User: The target is the iron-sulfur cluster repair di-iron protein from a Flavobacteriales bacterium, and the starting design is a 94-residue minibinder.

Target sequence: MLHHNCLLYYITDIYYLKVRIIRICYDFLLFSGHMLQSEEYFDMLDSWNLDDLVDHITNTHHAYLKANYPLILKLIDKLDFTTQSDVIREIKVLFTQFTDDLAIHLVKEEEVLFPYFKKLAESKSAGSKIEPATFGTLSRPIEMMEEDHDDSHDIMDRIKELTNNFTAPQDAEPSIHFLYFKLKEFDADLETHHELENKLLFTKASILEKELEIN

Starting binder: QTPEEQIDEFAAEEVEEEEDDEELDEAELDELALDVYELLNFARFQLLQALENMTSRDEVAPVLDIAREHKRLVKKYERVQPRRRRARARRAAQ

Co-folded model of the target and the binder:
Amino acid sequence: MLHHNCLLYYITDIYYLKVRIIRICYDFLLFSGHMLQSEEYFDMLDSWNLDDLVDHITNTHHAYLKANYPLILKLIDKLDFTTQSDVIREIKVLFTQFTDDLAIHLVKEEEVLFPYFKKLAESKSAGSKIEPATFGTLSRPIEMMEEDHDDSHDIMDRIKELTNNFTAPQDAEPSIHFLYFKLKEFDADLETHHELENKLLFTKASILEKELEIN
Amino acid sequence: QTPEEQIDEFAAEEVEEEEDDEELDEAELDELALDVYELLNFARFQLLQALENMTSRDEVAPVLDIAREHKRLVKKYERVQPRRRRARARRAAQ
Repeated sequence: MLHHNCLLYYITDIYYLKVRIIRICYDFLLFSGHMLQSEEYFDMLDSWNLDDLVDHITNTHHAYLKANYPLILKLIDKLDFTTQSDVIREIKVLFTQFTDDLAIHLVKEEEVLFPYFKKLAESKSAGSKIEPATFGTLSRPIEMMEEDHDDSHDIMDRIKELTNNFTAPQDAEPSIHFLYFKLKEFDADLETHHELENKLLFTKASILEKELEIN
Repeated sequence: QTPEEQIDEFAAEEVEEEEDDEELDEAELDELALDVYELLNFARFQLLQALENMTSRDEVAPVLDIAREHKRLVKKYERVQPRRRRARARRAAQ
């Protein structure tokens, strides 16, 4: 029997090693993930001013999304080509739609909405007047962002259904286990991220806009 | 040492835990918890990123170094938060 599996072993070997490391770290990853979604985390951030909260979300959750979604797409593309699985192809369609929408959403937040939030915070601390935003009050832009969040969760919920709650079959290839792990972590961060924006960030900004009597 | 042996060694490692009998007030514990939390969040992010970016067996050792730091910070946070909660509970009872 030829040992044709030397190349296949090498290719799958890296994902096997990744999955081994994940399994060893699983309890610690679970603990730190739970901590990031905990009421203690939200309580700590609730005391922060608007400017610091904007920076936190940008430097943690937005940075995480930007770093990870292209790599997840790359893994999905590879698995679609190699497995020709209907499930992987459907994940590819859904996740591509999600990331196209996400890229636009992040631009709206980081280039328009978050700079305005930082101006509100500066106006509060310095007592200076702020020019009215071109969009009027925050209520409409915030509603649009919350709709984007709902749409994103709808897509990720469909992926969650397709993957049986991000649970790979026991006999799946290591690369499938790794993809499902990455999707699960991505979905968990997205939920925390959007809850922080909806419950803390947008609320603080709206209250401050009203306090400053803009418009 | 093979990557498999490096991983086996990592799996068997225990985090060195020394109880610090340092007395901190509630404000000092809040600041410590925030610092440890931010370091832990960053370490978690680095580990997940490093696992995704690992493309060769030679990269296992540096990934395990990142995993060790994440594990260390998890253990540190486990010690800090109960102390913080107790300090808050004592203040609320006064």

How does this design sit on the target?

Model: The structures and outcomes here all come from computation, with no measurement behind them. The binder uses three helices. Its helix 1 lies along target L17, R20, I21 and I24. Helix 2 runs from target W48 past M35 and S32 to K18, with binder R44 forming a salt bridge to target E185. Binder M54, in the following loop, rests against target L17, K18 and I21, and helix 3 covers target F28 and F31.

User: What does the first step, F10L in binder helix 1, do?

Model: F10L ranks about the same as the start. Phenylalanine touches target I24 and C25, while the smaller leucine reaches only I24, so the C25 contact appears dispensable. The start remains the running best.

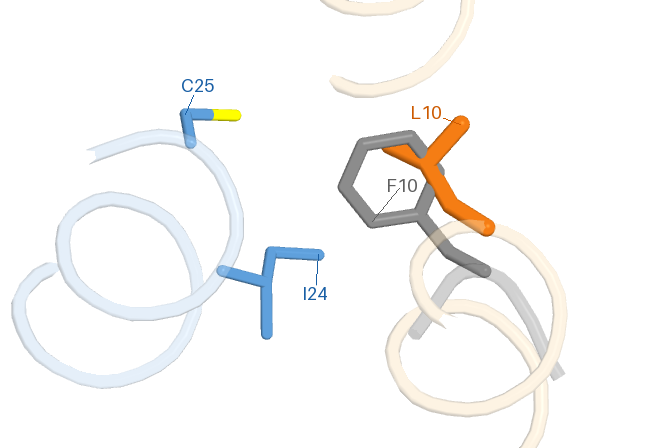
F10L with target I24 and C25, showing the old side chain in gray, the new one in orange and target residues in blue. Only one of the repeated predictions is pictured each time, with dashes for its possible hydrogen bonds; the text goes by what most predictions agree on, which may be fewer bonds.

User: And L40P, in helix 2?

Model: L40P ranks far worse. Leucine lies against target S32 and M35, and with proline the binder cannot be placed reliably. Proline lacks the backbone hydrogen that a helix needs, so it probably distorts this central stretch.

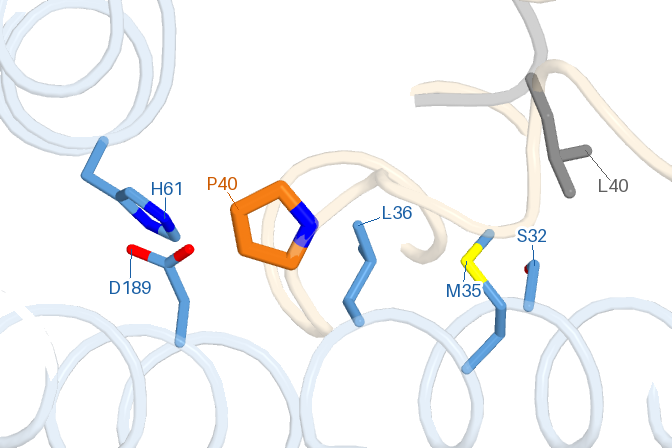
L40P laid onto the earlier pose, near target S32, M35 and L36.

User: What about L51E, further along that helix?

Model: L51E comes out level in the prediction. Leucine contacts target K18, I21, I22 and F178, and its backbone hydrogen-bonds to K18. Glutamate holds no consistent contact and the binder sits differently, so the tie does not show that this greasy patch accepts a charge.

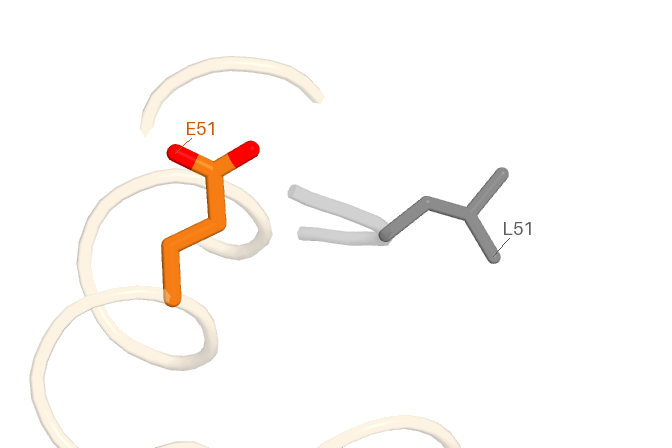
L51E, with the old binder laid onto the new pose.

User: How does A11E fare in helix 1?

Model: A11E leaves predicted binding essentially unchanged. Glutamate keeps alanine's contact with target I24 and adds a salt bridge to R20, while binder L47 loses target L29. The new charge pair may only just repay the cost of shedding water.

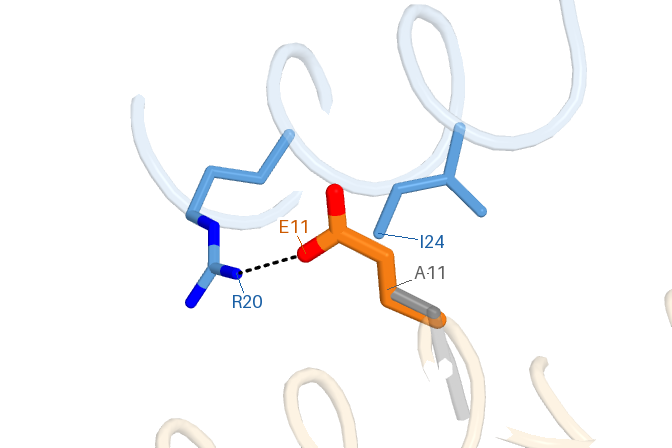
A11E beside target R20 and I24.

User: What if position 51 takes methionine?

Model: L51M ranks alongside the running best. Methionine retains the backbone hydrogen bond to target K18 and the contacts with I21 and I22, but no longer nestles against K18 or F178. Another flexible hydrophobic side chain seems an adequate substitute.

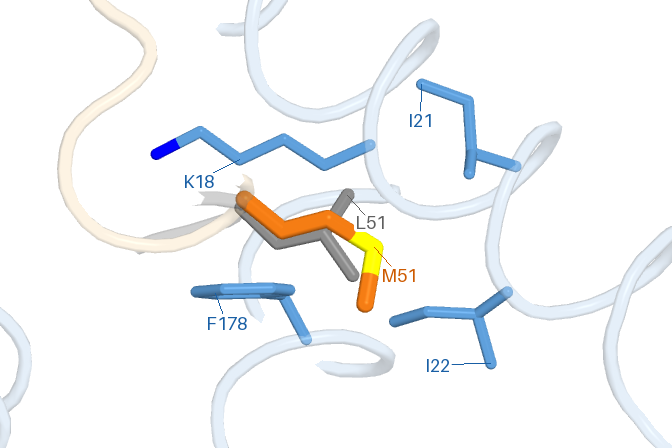
L51M among target K18, I21, I22 and F178.

User: What happens with A67Y in helix 3?

Model: A67Y is expected to reduce affinity sharply. Alanine just grazes target C25, and the tyrosine variant has no dependable placement. There is probably too little room for a large ring.

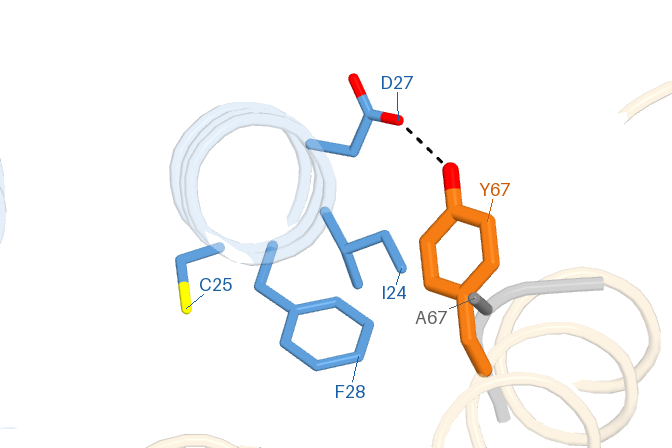
A67Y near target I24, C25, D27 and F28.

User: And R85N, toward the end of that helix?

Model: R85N makes no real difference to the ranking. Arginine's salt bridge to target E40 disappears, and asparagine finds no lasting partner. Binder Q81 picks up a hydrogen bond to E40, which may compensate.

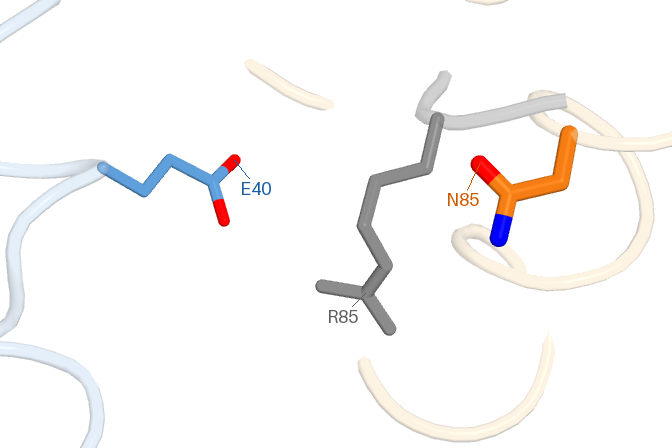
R85N with target E40.

User: How does K71N compare?

Model: K71N ranks about the same. Either residue at this helix 3 position leans on target F28, suggesting that lysine's charge is unnecessary. Elsewhere, gains and losses may cancel: binder Y37 gains a hydrogen bond to target Y41, for example, while binder E52 loses its salt bridge to target K182.

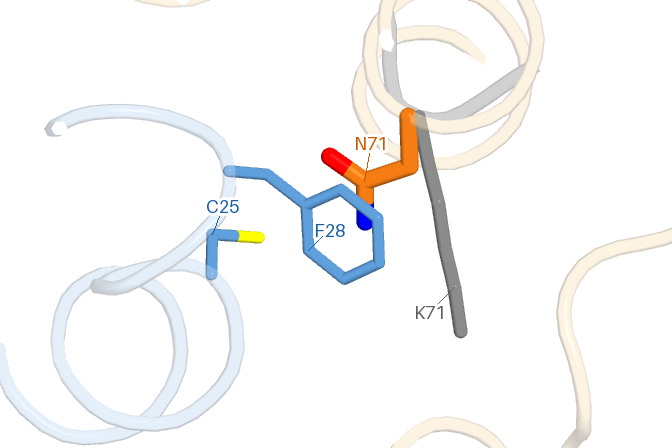
K71N beside target C25 and F28.

User: What does R44E do in helix 2?

Model: R44E falls far behind in the prediction. Arginine hydrogen-bonds to target S32 and the backbone of L29, touches G33 and pairs with E185. Glutamate cannot donate those bonds and would face a like charge, which plausibly explains why no trustworthy binding arrangement emerges.

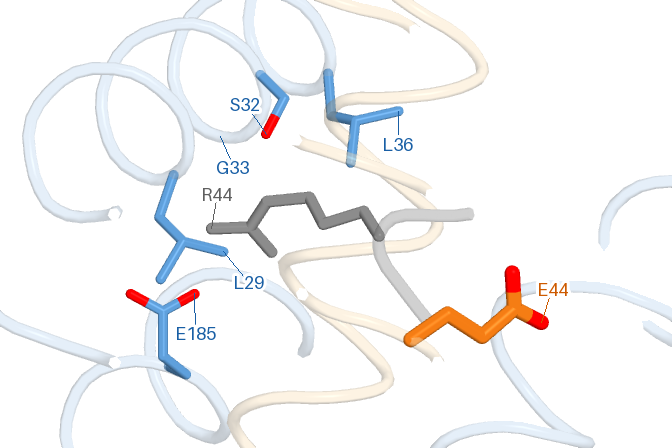
R44E laid onto the earlier pose, with target L29, S32, G33 and E185.

User: And lysine at position 85?

Model: R85K is predicted to leave binding much as it is. Lysine preserves the salt bridge to target E40. Since asparagine also ties without that bridge, this position seems to contribute little.

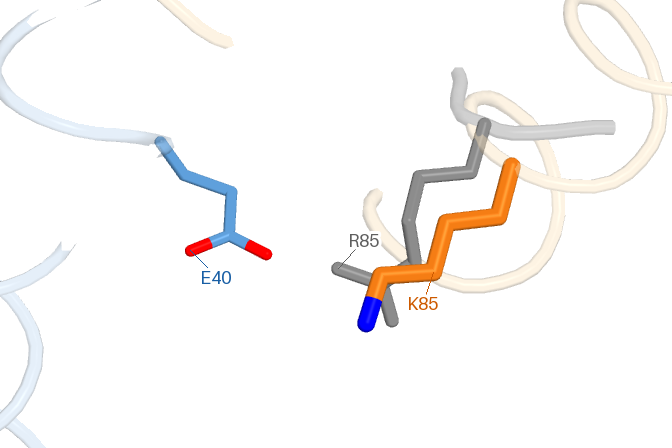
R85K with target E40.

User: What about L34P, early in helix 2?

Model: L34P ranks worse, so the start is still the running best. Leucine rests on target W48, whereas proline only brushes target K74 in a differently seated binder. The lost hydrophobic contact or a strained helix could be responsible.

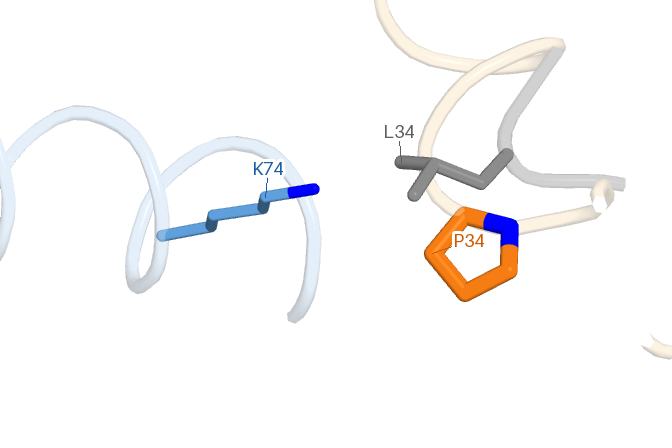
L34P near target K74, with the old binder laid onto the new pose.

User: How does F45Y fare, in the middle of helix 2?

Model: F45Y ranks far better and becomes the running best. Phenylalanine touches target A63 and Y64. Tyrosine sits against T60, Y64 and D189 and hydrogen-bonds to H61 and D189. Its hydroxyl likely satisfies these polar target groups while the ring preserves the aromatic contact.

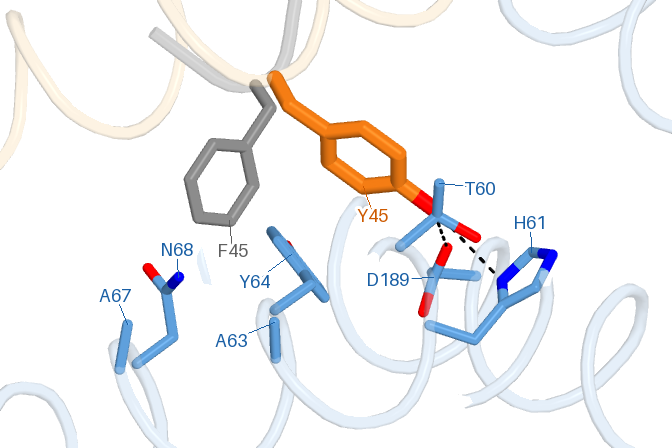
F45Y among target T60, H61, A63, Y64 and D189.

User: With that tyrosine carried forward, what does Y45L do?

Model: Y45L is predicted to impair binding. Leucine retains only target Y64, giving up T60 and the hydrogen bonds to H61 and D189. Hydrophobic contact alone apparently cannot match tyrosine here.

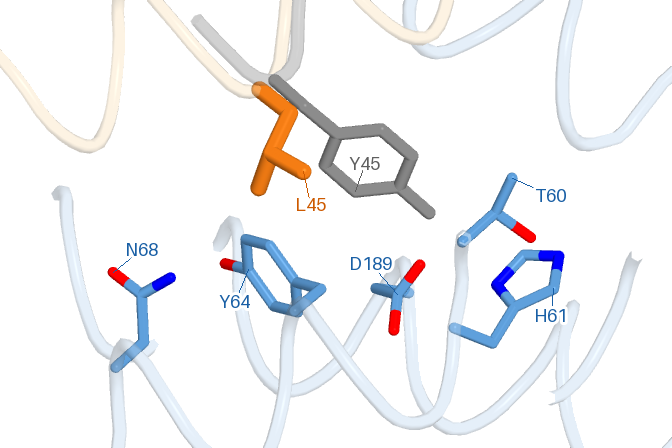
Y45L with target T60, H61, Y64 and D189.

User: And Y45H?

Model: Y45H comes out behind the running best. Histidine likewise touches only target Y64, and binder Q49 loses a hydrogen bond to target N68. Though aromatic and polar, histidine is probably too short to reach the partners of tyrosine's hydroxyl.

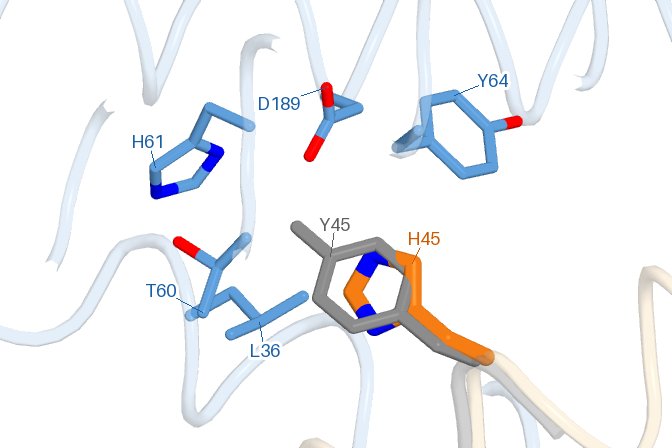
Y45H with target T60, H61, Y64 and D189.

User: What about Y45D?

Model: Y45D ranks far worse. Aspartate keeps none of tyrosine's contacts, and binder Y37 and L40 both lose target M35. A short acid offers no ring to target Y64 and may be repelled by D189. Tyrosine stays.

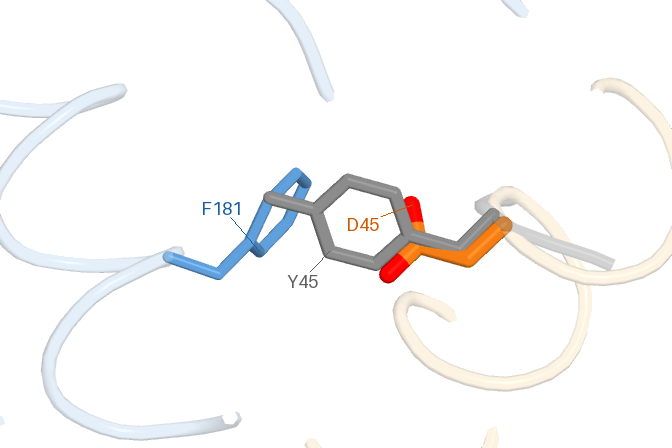
Y45D near target F181, with the old binder laid onto the new pose.

User: What happens with Y37L, also in helix 2?

Model: Y37L is expected to enhance affinity, and it joins F45Y in the running best. Tyrosine contacts target M35, Y41 and M44, and leucine keeps M35 and Y41. Binder R44 now also rests against target L29, while binder L40 loses M35. A compact, helix-friendly leucine may fit this hydrophobic patch more easily, but the contacts alone do not explain the gain.

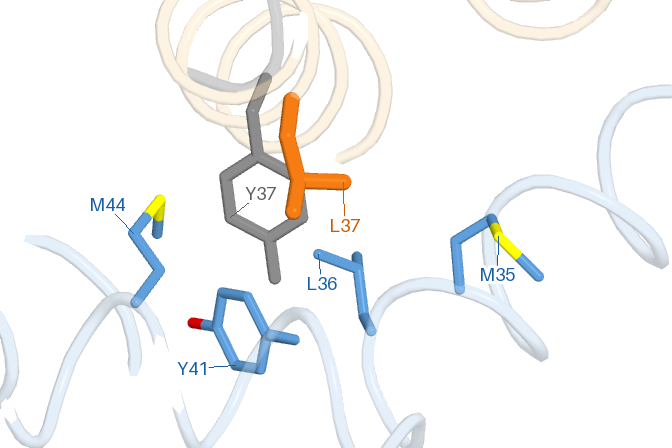
Y37L among target M35, L36, Y41 and M44.

User: How does the neighboring change E38L compare?

Model: E38L ranks worse and is not kept. Glutamate lies against target M44 and W48. With leucine the binder shifts, bringing this position onto target L71, K74 and F178, while binder L37 loses target Y41 and binder L40 loses target S32. The added hydrophobic surface may encourage a competing placement.

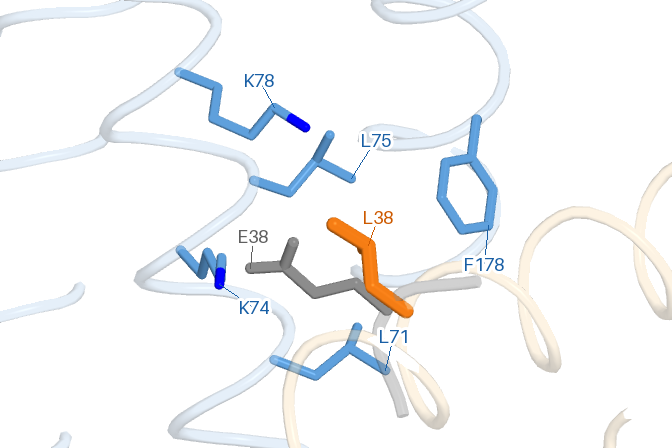
E38L near target L71, K74 and F178, with the old binder laid onto the new pose.

User: And M54Q, in the loop after helix 2?

Model: M54Q is predicted to impair binding severely. Methionine tucks against target I14, L17, K18 and I21, with a backbone hydrogen bond to K18. With glutamine, the binder's placement becomes uncertain. The side chains are similar in length, so the likely problem is a polar amide on a largely nonpolar surface.

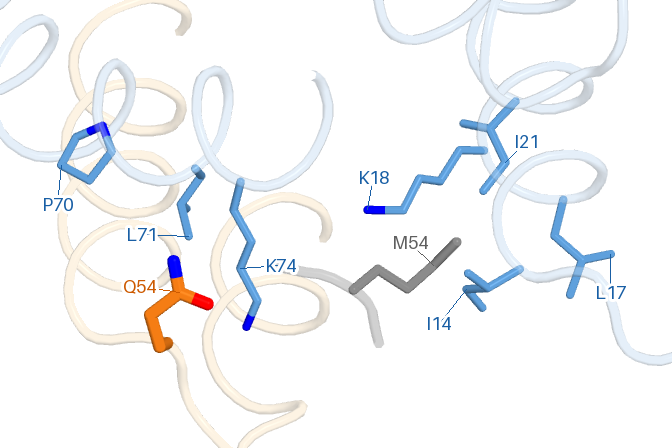
M54Q laid onto the earlier pose, with target I14, L17, K18 and I21.

User: Which design is best overall?

Model: The one carrying F45Y and Y37L, which ranks far better than the start and has a confidently predicted interface.

Final binder: QTPEEQIDEFAAEEVEEEEDDEELDEAELDELALDVLELLNFARYQLLQALENMTSRDEVAPVLDIAREHKRLVKKYERVQPRRRRARARRAAQ

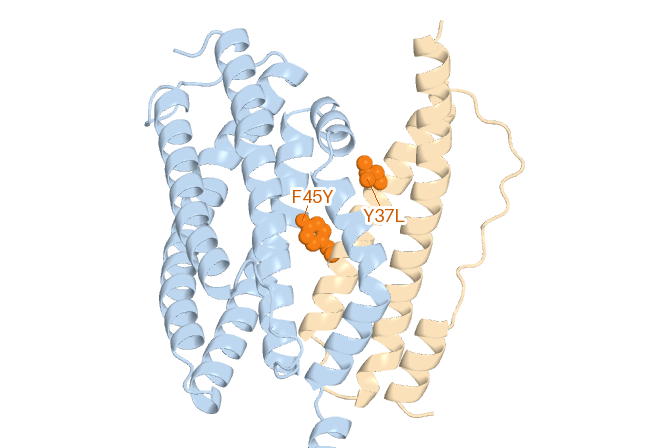
The whole final complex, with the target in pale blue, the binder in pale orange and the changed side chains, L37 and Y45, as orange spheres.

User: What does this target want from a binder?

Model: The predictions favor an interface built around binder helix 2 and the loop after it. At position 45 they prefer tyrosine, whose ring meets target Y64 and whose hydroxyl can reach H61 and D189. They favor arginine at 44, facing target S32 and E185, methionine at 54 against target L17 and I21, and leucine over tyrosine at 37, beside target M35 and Y41.

Binder positions 10, 11, 71 and 85 tolerate the changes tried, and adding or removing a peripheral salt bridge hardly moves the ranking. Position 51 holds the same pose with leucine or methionine, but not with glutamate.

In the binder, the predictions argue against proline at 34 or 40, a bulky ring at 67, an acid at 44 or 45, leucine in place of glutamate at 38, and a polar amide at 54.